A lysine flanked by two methionines marks the site on this target, a bacterial lipoyl-binding domain-containing protein.

Target sequence: MAIVEIPAPMTGSIKELLVAVGDSVTEGQELLFLESMKMEIPVESPSAGTITEILVEPPQPVDEGALLIRLEA

Starting nanobody: QLQLVESGGGLVQPGGSLRLSCEASGFTDDSYYDYWYRQAPGKQRELVAFIIGRTTTGYADSVKGRFTISRDNAKNTVYLQMNSLRPEDTAIYYCAKLDVLEGPGERYWGKGTPVTVSS

Co-folded model of the target and the binder:
């Protein structure tokens, strides 16, 4: 079992969460939308696993590198 | 040791094209946030393009329609295709990666590859 941490890819604001704690996700699954650079940027899971924490909620500004989601793979 | 090495920079005339490469070594996963930045003399480093996850890409307004970022995971290489180059694109170009799979996300930088666009 490995803990996977999903950081913000860039500074922006959280637009929409697509998952909840306890959800099973697959590799490439969109977890949330980040608004930045006049775009809605999907943030995808790098692996299959289970969401264990969501540390943000819309509308929330985030800096690049800020932890958004933890999952257990 | 984790390393990013850029290549493909050089001198080119306005309107020309260059393809930059960023070869990664020591990284164990193809699920990274990948970026190209540039820094012109006397200016702050600016984000030029990104590729996130498998297919999500974006570009600074100043390069949209002219530059294309892509990734070849089999070669651990990220590319920046730069077309219709202008003197304003003159800068040192840096690739960067943000690791998303194990531990806190850390930004890794290449050493940079200079690009000069001039007649």

Every structure and binding outcome here is predicted, not measured. Each trial makes one or more substitutions in the current lead, the best binder so far.

## Trial 1

Problem: Judge the Tyr35Val variant: does predicted binding drop?

Solution: Yes, it drops. In CDR1, Tyr35 rests against target Pro9 and hydrogen-bonds to its backbone. Valine yields no reliable pose, probably because it lacks both the reach and the hydroxyl.

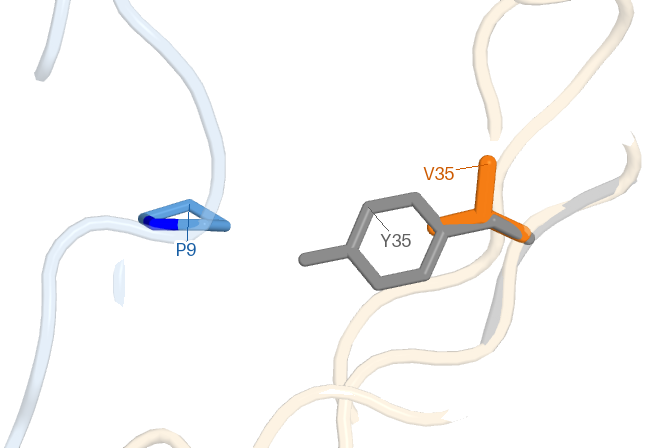
Tyr35Val laid onto the earlier pose near target Pro9, with the old side chain gray, the new orange and the target blue. These views use one predicted model apiece and draw its polar contacts as dashes; the description keeps to bonds found in a majority of the models.

## Trial 2

Problem: What happens to affinity with Gly58Tyr, Leu98Val and Val100Trp?

Solution: Predicted affinity falls. In the current lead, CDR3's Leu98 and Val100 cover target Pro7, Val100 also meets target Pro46, and CDR2's Gly58 grazes target Met39. The variant cannot be placed confidently, and no single substitution can be blamed.

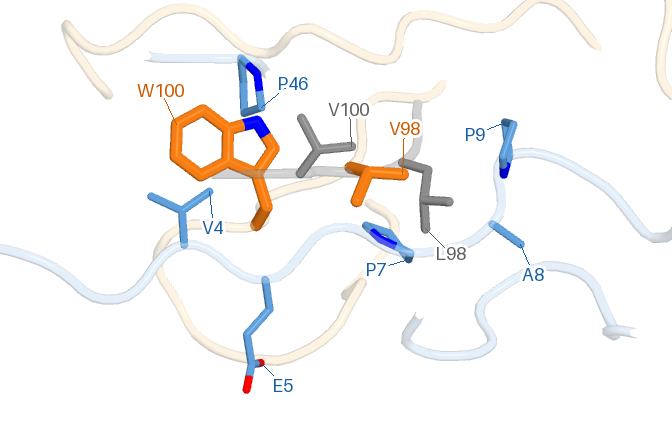
Val100Trp and Leu98Val near target Pro7, Pro9 and Pro46.

## Trial 3

Problem: Would a variant with Tyr33Gln, Gly58Leu and Tyr59Phe bind better or worse than the current lead?

Solution: Worse, by prediction, with no dependable pose. CDR1's Tyr33 lies against target Pro7 and Pro9 and hydrogen-bonds to the Pro7 backbone, whereas binder positions 58 and 59 only brush the target. Losing the Tyr33 ring is a plausible cause, though it is not isolated.

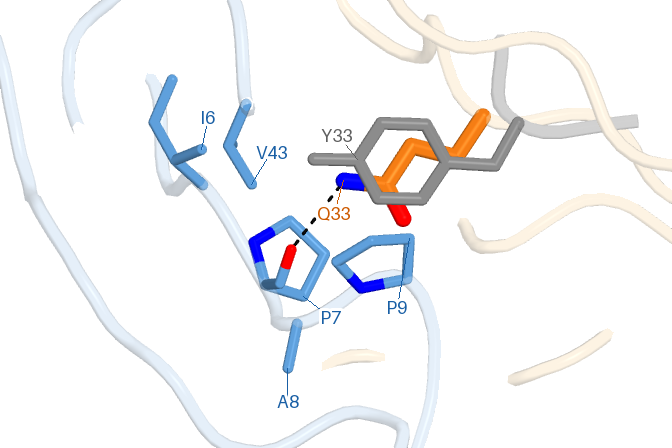
Tyr33Gln near target Pro7, Pro9 and Val43.

## Trial 4

Problem: Characterise the binding outcome of Asp30Ser, Ser31Val and Arg54Leu.

Solution: Predicted binding improves greatly, and this becomes the current lead. CDR2's Leu54 keeps the backbone hydrogen bond to target Glu44 and adds packing against target Glu27. In CDR1, Ser30 and Val31 lightly touch target Pro46. Elsewhere, binder Thr55 and Gly105 gain hydrogen bonds to target Glu44 and Gly65 respectively, while some packing is lost. The credit belongs to the set.

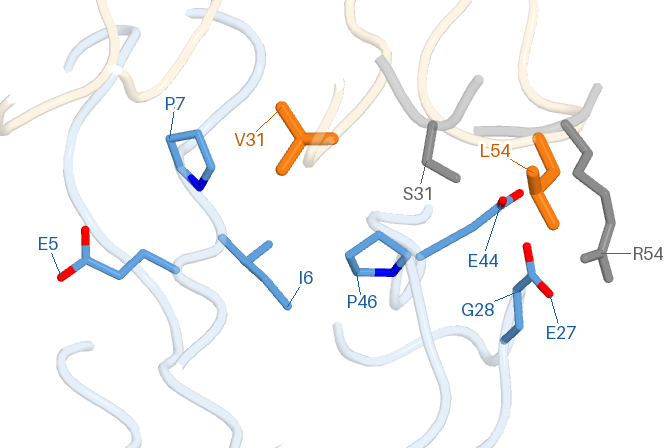
Arg54Leu and Ser31Val near target Pro7, Glu27, Glu44 and Pro46.

## Trial 5

Problem: Judge the Leu98Pro variant: does predicted binding drop?

Solution: Yes, sharply. Leu98 sits against target Pro7 and Glu64, while proline makes no lasting contact. The bond from binder Gly105 to target Gly65 also disappears, suggesting that proline's rigid backbone distorts CDR3.

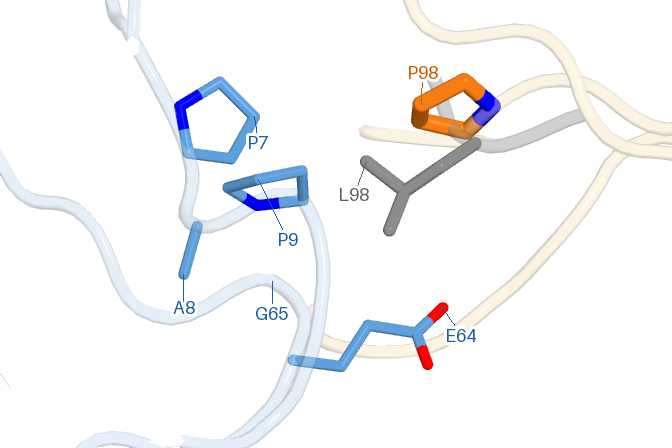
Leu98Pro near target Pro7, Glu64 and Gly65.

## Trial 6

Problem: What happens to affinity when Tyr35Ile is introduced?

Solution: Computed affinity falls steeply. The hydroxyl that bonds to the target Pro9 backbone is gone, and no convincing pose emerges. As with valine, a branched hydrophobic side chain seems unable to replace tyrosine.

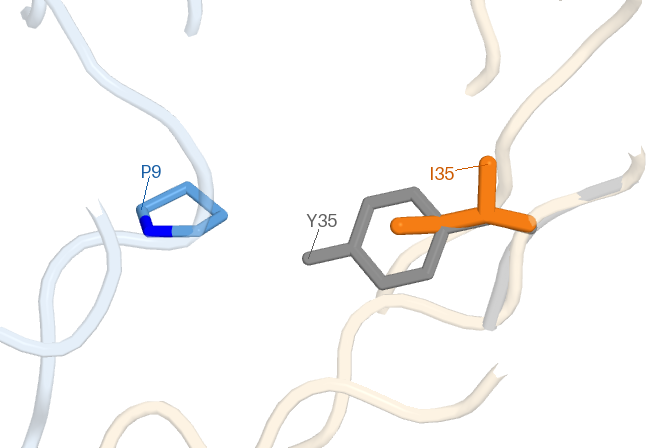
Tyr35Ile laid onto the earlier pose near target Pro9.

## Trial 7

Problem: Would the Pro104Glu variant bind better or worse than the current lead?

Solution: Better, by prediction, and it is carried forward. This CDR3 position grazes target Gly65 before, and target Gly65 and Leu67 after, which hardly explains the gain. The effect may be indirect, since the backbones of binder Thr55 and Thr56 gain hydrogen bonds to target Glu44.

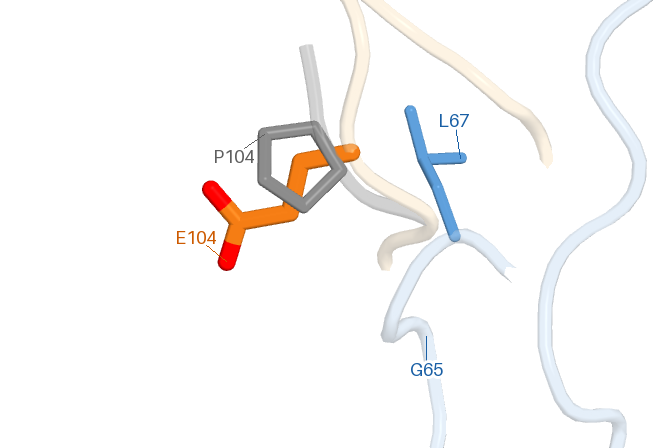
Pro104Glu near target Gly65 and Leu67.

## Trial 8

Problem: Characterise the binding outcome of Thr55Arg.

Solution: Modelled binding improves, and Arg55 joins the current lead. This CDR2 position gives up its side-chain hydrogen bond to target Glu44 but keeps the backbone one. A positive charge may suit the acidic neighbourhood, although no salt bridge appears.

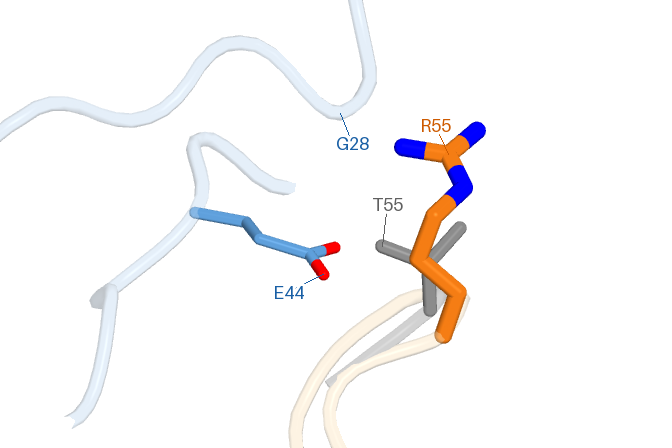
Thr55Arg near target Gly28 and Glu44.

## Trial 9

Problem: Judge the variant with Ile52Leu, Leu98Met and Arg107Lys: does predicted binding drop?

Solution: No, it climbs, and all three are kept. CDR2's Leu52 still meets target Pro9. Met98 retains target Pro7 but leaves Glu64, while CDR3's Lys107 preserves the salt bridge to that glutamate and adds packing against it. Binder Tyr35 also regains packing against target Pro9. Together, these conservative substitutions may refine the fit.

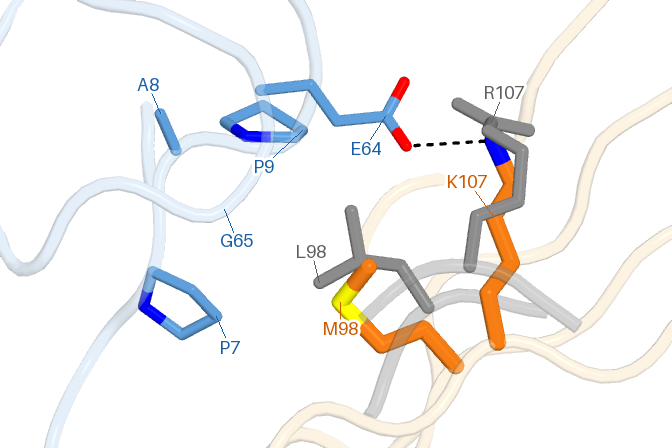
Leu98Met and Arg107Lys near target Pro7 and Glu64.

## Trial 10

Problem: What happens to affinity when Leu52His is introduced?

Solution: Predicted affinity falls sharply. Leucine offers target Pro9 a nonpolar surface, whereas histidine leaves the binder without a reliable pose. Its polar, rigid ring probably fits this hydrophobic spot poorly.

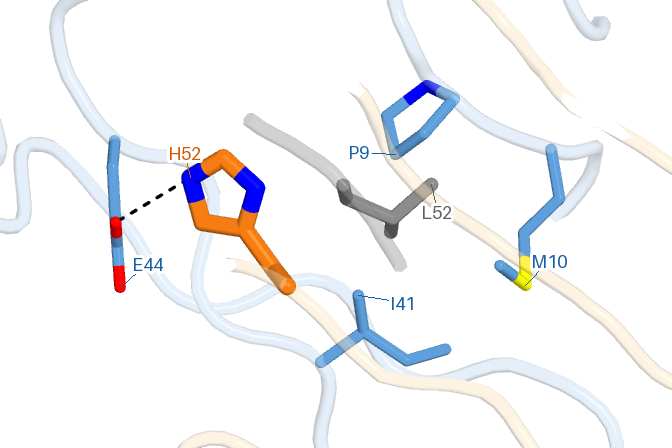
Leu52His near target Pro9, Met10 and Ile41.

## Trial 11

Problem: Would the Tyr33Trp variant bind better or worse than the current lead?

Solution: Neither; predicted binding is about the same, so Tyr33 stays. Tryptophan loses the hydrogen bond to the target Pro7 backbone, but still covers target Pro7 and Pro9 and also reaches Val43. Extra packing may offset the missing bond.

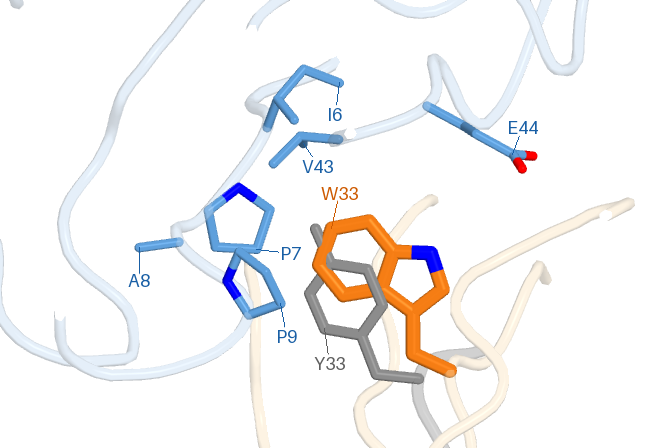
Tyr33Trp near target Pro7, Pro9 and Val43.

## Trial 12

Problem: Characterise the binding outcome of Leu52Asp.

Solution: Predicted binding is severely impaired, with no trustworthy pose. Aspartate replaces the nonpolar partner of target Pro9 with a charge that is probably costly to bury. Like histidine, it points to a need for hydrophobicity here.

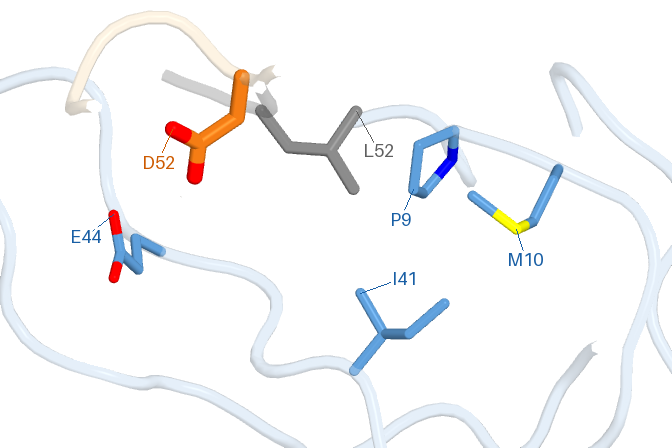
Leu52Asp near target Pro9, Ile41 and Glu44.

## Trial 13

Problem: Judge the variant with Tyr33Trp, Leu54Asp and Thr56Ile: does predicted binding drop?

Solution: Yes, it drops. Trp33 packs as it does alone, where it is neutral, so suspicion falls on the CDR2 pair. Asp54 loses contact with target Glu27 and Glu44, perhaps through repulsion. Ile56 still lies against target Pro42 and Glu44 but forms none of threonine's hydrogen bonds, and binder Arg55 loses its bonds too.

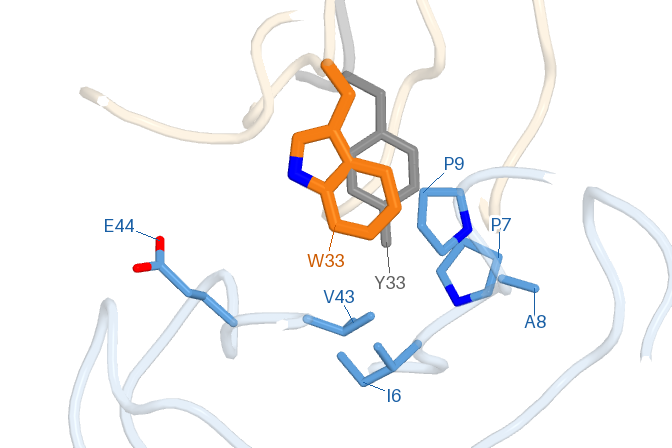
Tyr33Trp near target Pro7, Pro9, Val43 and Glu44.

## Trial 14

Problem: What happens to affinity with Tyr35Glu, Phe50Tyr and Leu101Ser?

Solution: Computed affinity falls steeply, and the binder shifts. Glu35 only skims target Pro9 and Met10. CDR2's Tyr50 trades target Met10 and Met37 for Pro42, and CDR3's Ser101 lets go of target Val4 and Pro46. Each substitution adds polarity against nonpolar surface, a likely cost, but their shares are unknown.

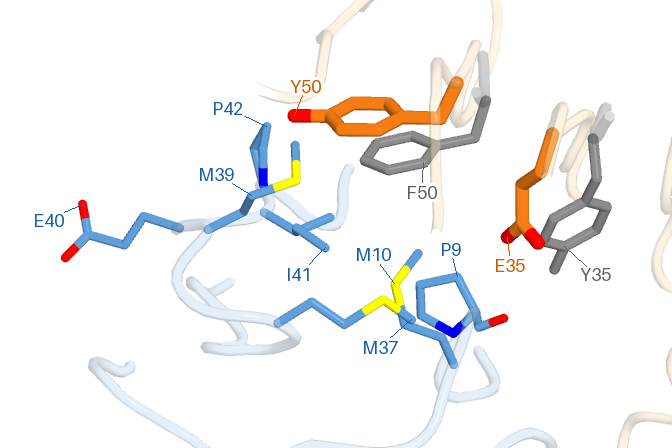
Phe50Tyr and Tyr35Glu near target Pro9, Met10, Met37 and Met39.

## Trial 15

Problem: Would a variant with Tyr33Glu, Gly53Tyr and Arg55Phe bind better or worse than the current lead?

Solution: Far worse, by prediction, and in an altered pose. Glu33 leaves target Pro7 and Pro9 and sits near the like charge of target Glu44. Phe55 loses the hydrogen bonds to target Gly28 and Glu44, while position 53 grazes target Glu27 instead of Glu44. Any of the three could contribute.

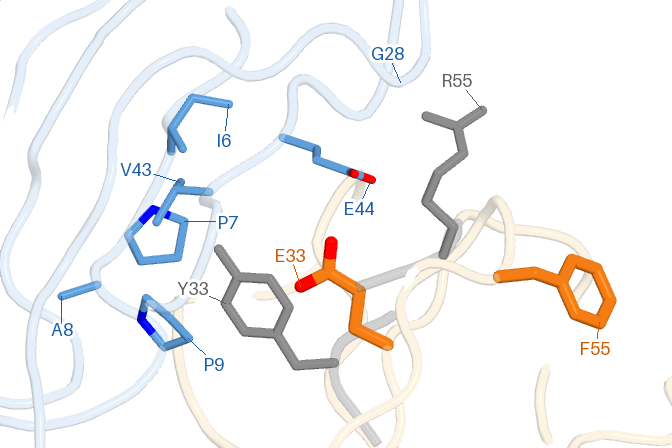
Tyr33Glu and Arg55Phe near target Pro7, Pro9, Gly28 and Glu44.

## Trial 16

Problem: Characterise the binding outcome of Gly53Tyr alone.

Solution: Modelled binding is greatly impaired. Where CDR2's glycine hardly touches target Glu44, tyrosine presses against target Glu27, Gly28 and Glu44 and hydrogen-bonds to Glu27. However, binder Tyr33 loses target Pro7, and binder Leu54 loses target Glu27. The added bulk seems to displace more valuable contacts than it makes.

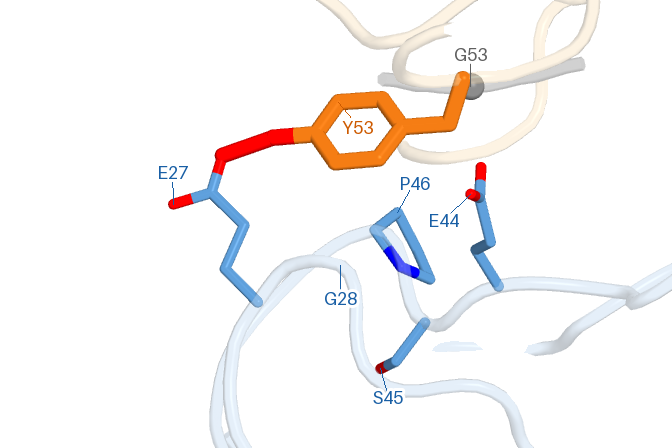
Gly53Tyr near target Glu27, Gly28 and Glu44.

## What this target wants

The best design comes from trial 9 and is predicted to bind far better than the start, with a confidently modelled interface. It carries Asp30Ser, Ser31Val, Ile52Leu, Arg54Leu, Thr55Arg, Leu98Met, Pro104Glu and Arg107Lys.

Final sequence: QLQLVESGGGLVQPGGSLRLSCEASGFTDSVYYDYWYRQAPGKQRELVAFILGLRTTGYADSVKGRFTISRDNAKNTVYLQMNSLRPEDTAIYYCAKMDVLEGEGEKYWGKGTPVTVSS

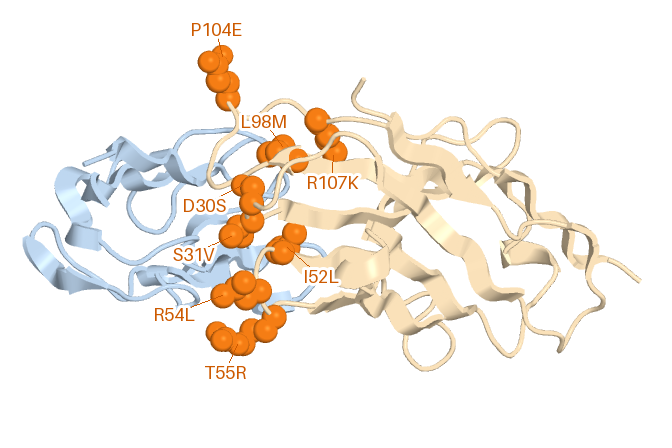
The final complex, with the target pale blue, the binder pale orange and the substituted side chains as orange spheres.

The predictions favor nonpolar cover for the target's prolines and methionines. Around target Pro7 and Pro9, the binder does best with an aromatic ring at 33, tyrosine at 35, leucine or isoleucine at 52, and methionine or leucine at 98. Binder Leu47 and Phe50 cover the methionines, while Val31 and Leu101 meet target Pro46.

At the acidic edges, the predictions favor hydrogen bonds from the binder's Leu54, Arg55 and Thr56 backbone to target Glu44, and a positive residue at binder position 107 facing target Glu64. They disfavor polar residues at binder position 52, bulk in place of Gly53, proline at 98 and branched aliphatic residues at 35. Acidic residues at 33, 35 and 54 also look unfavorable, though these appear only alongside other substitutions.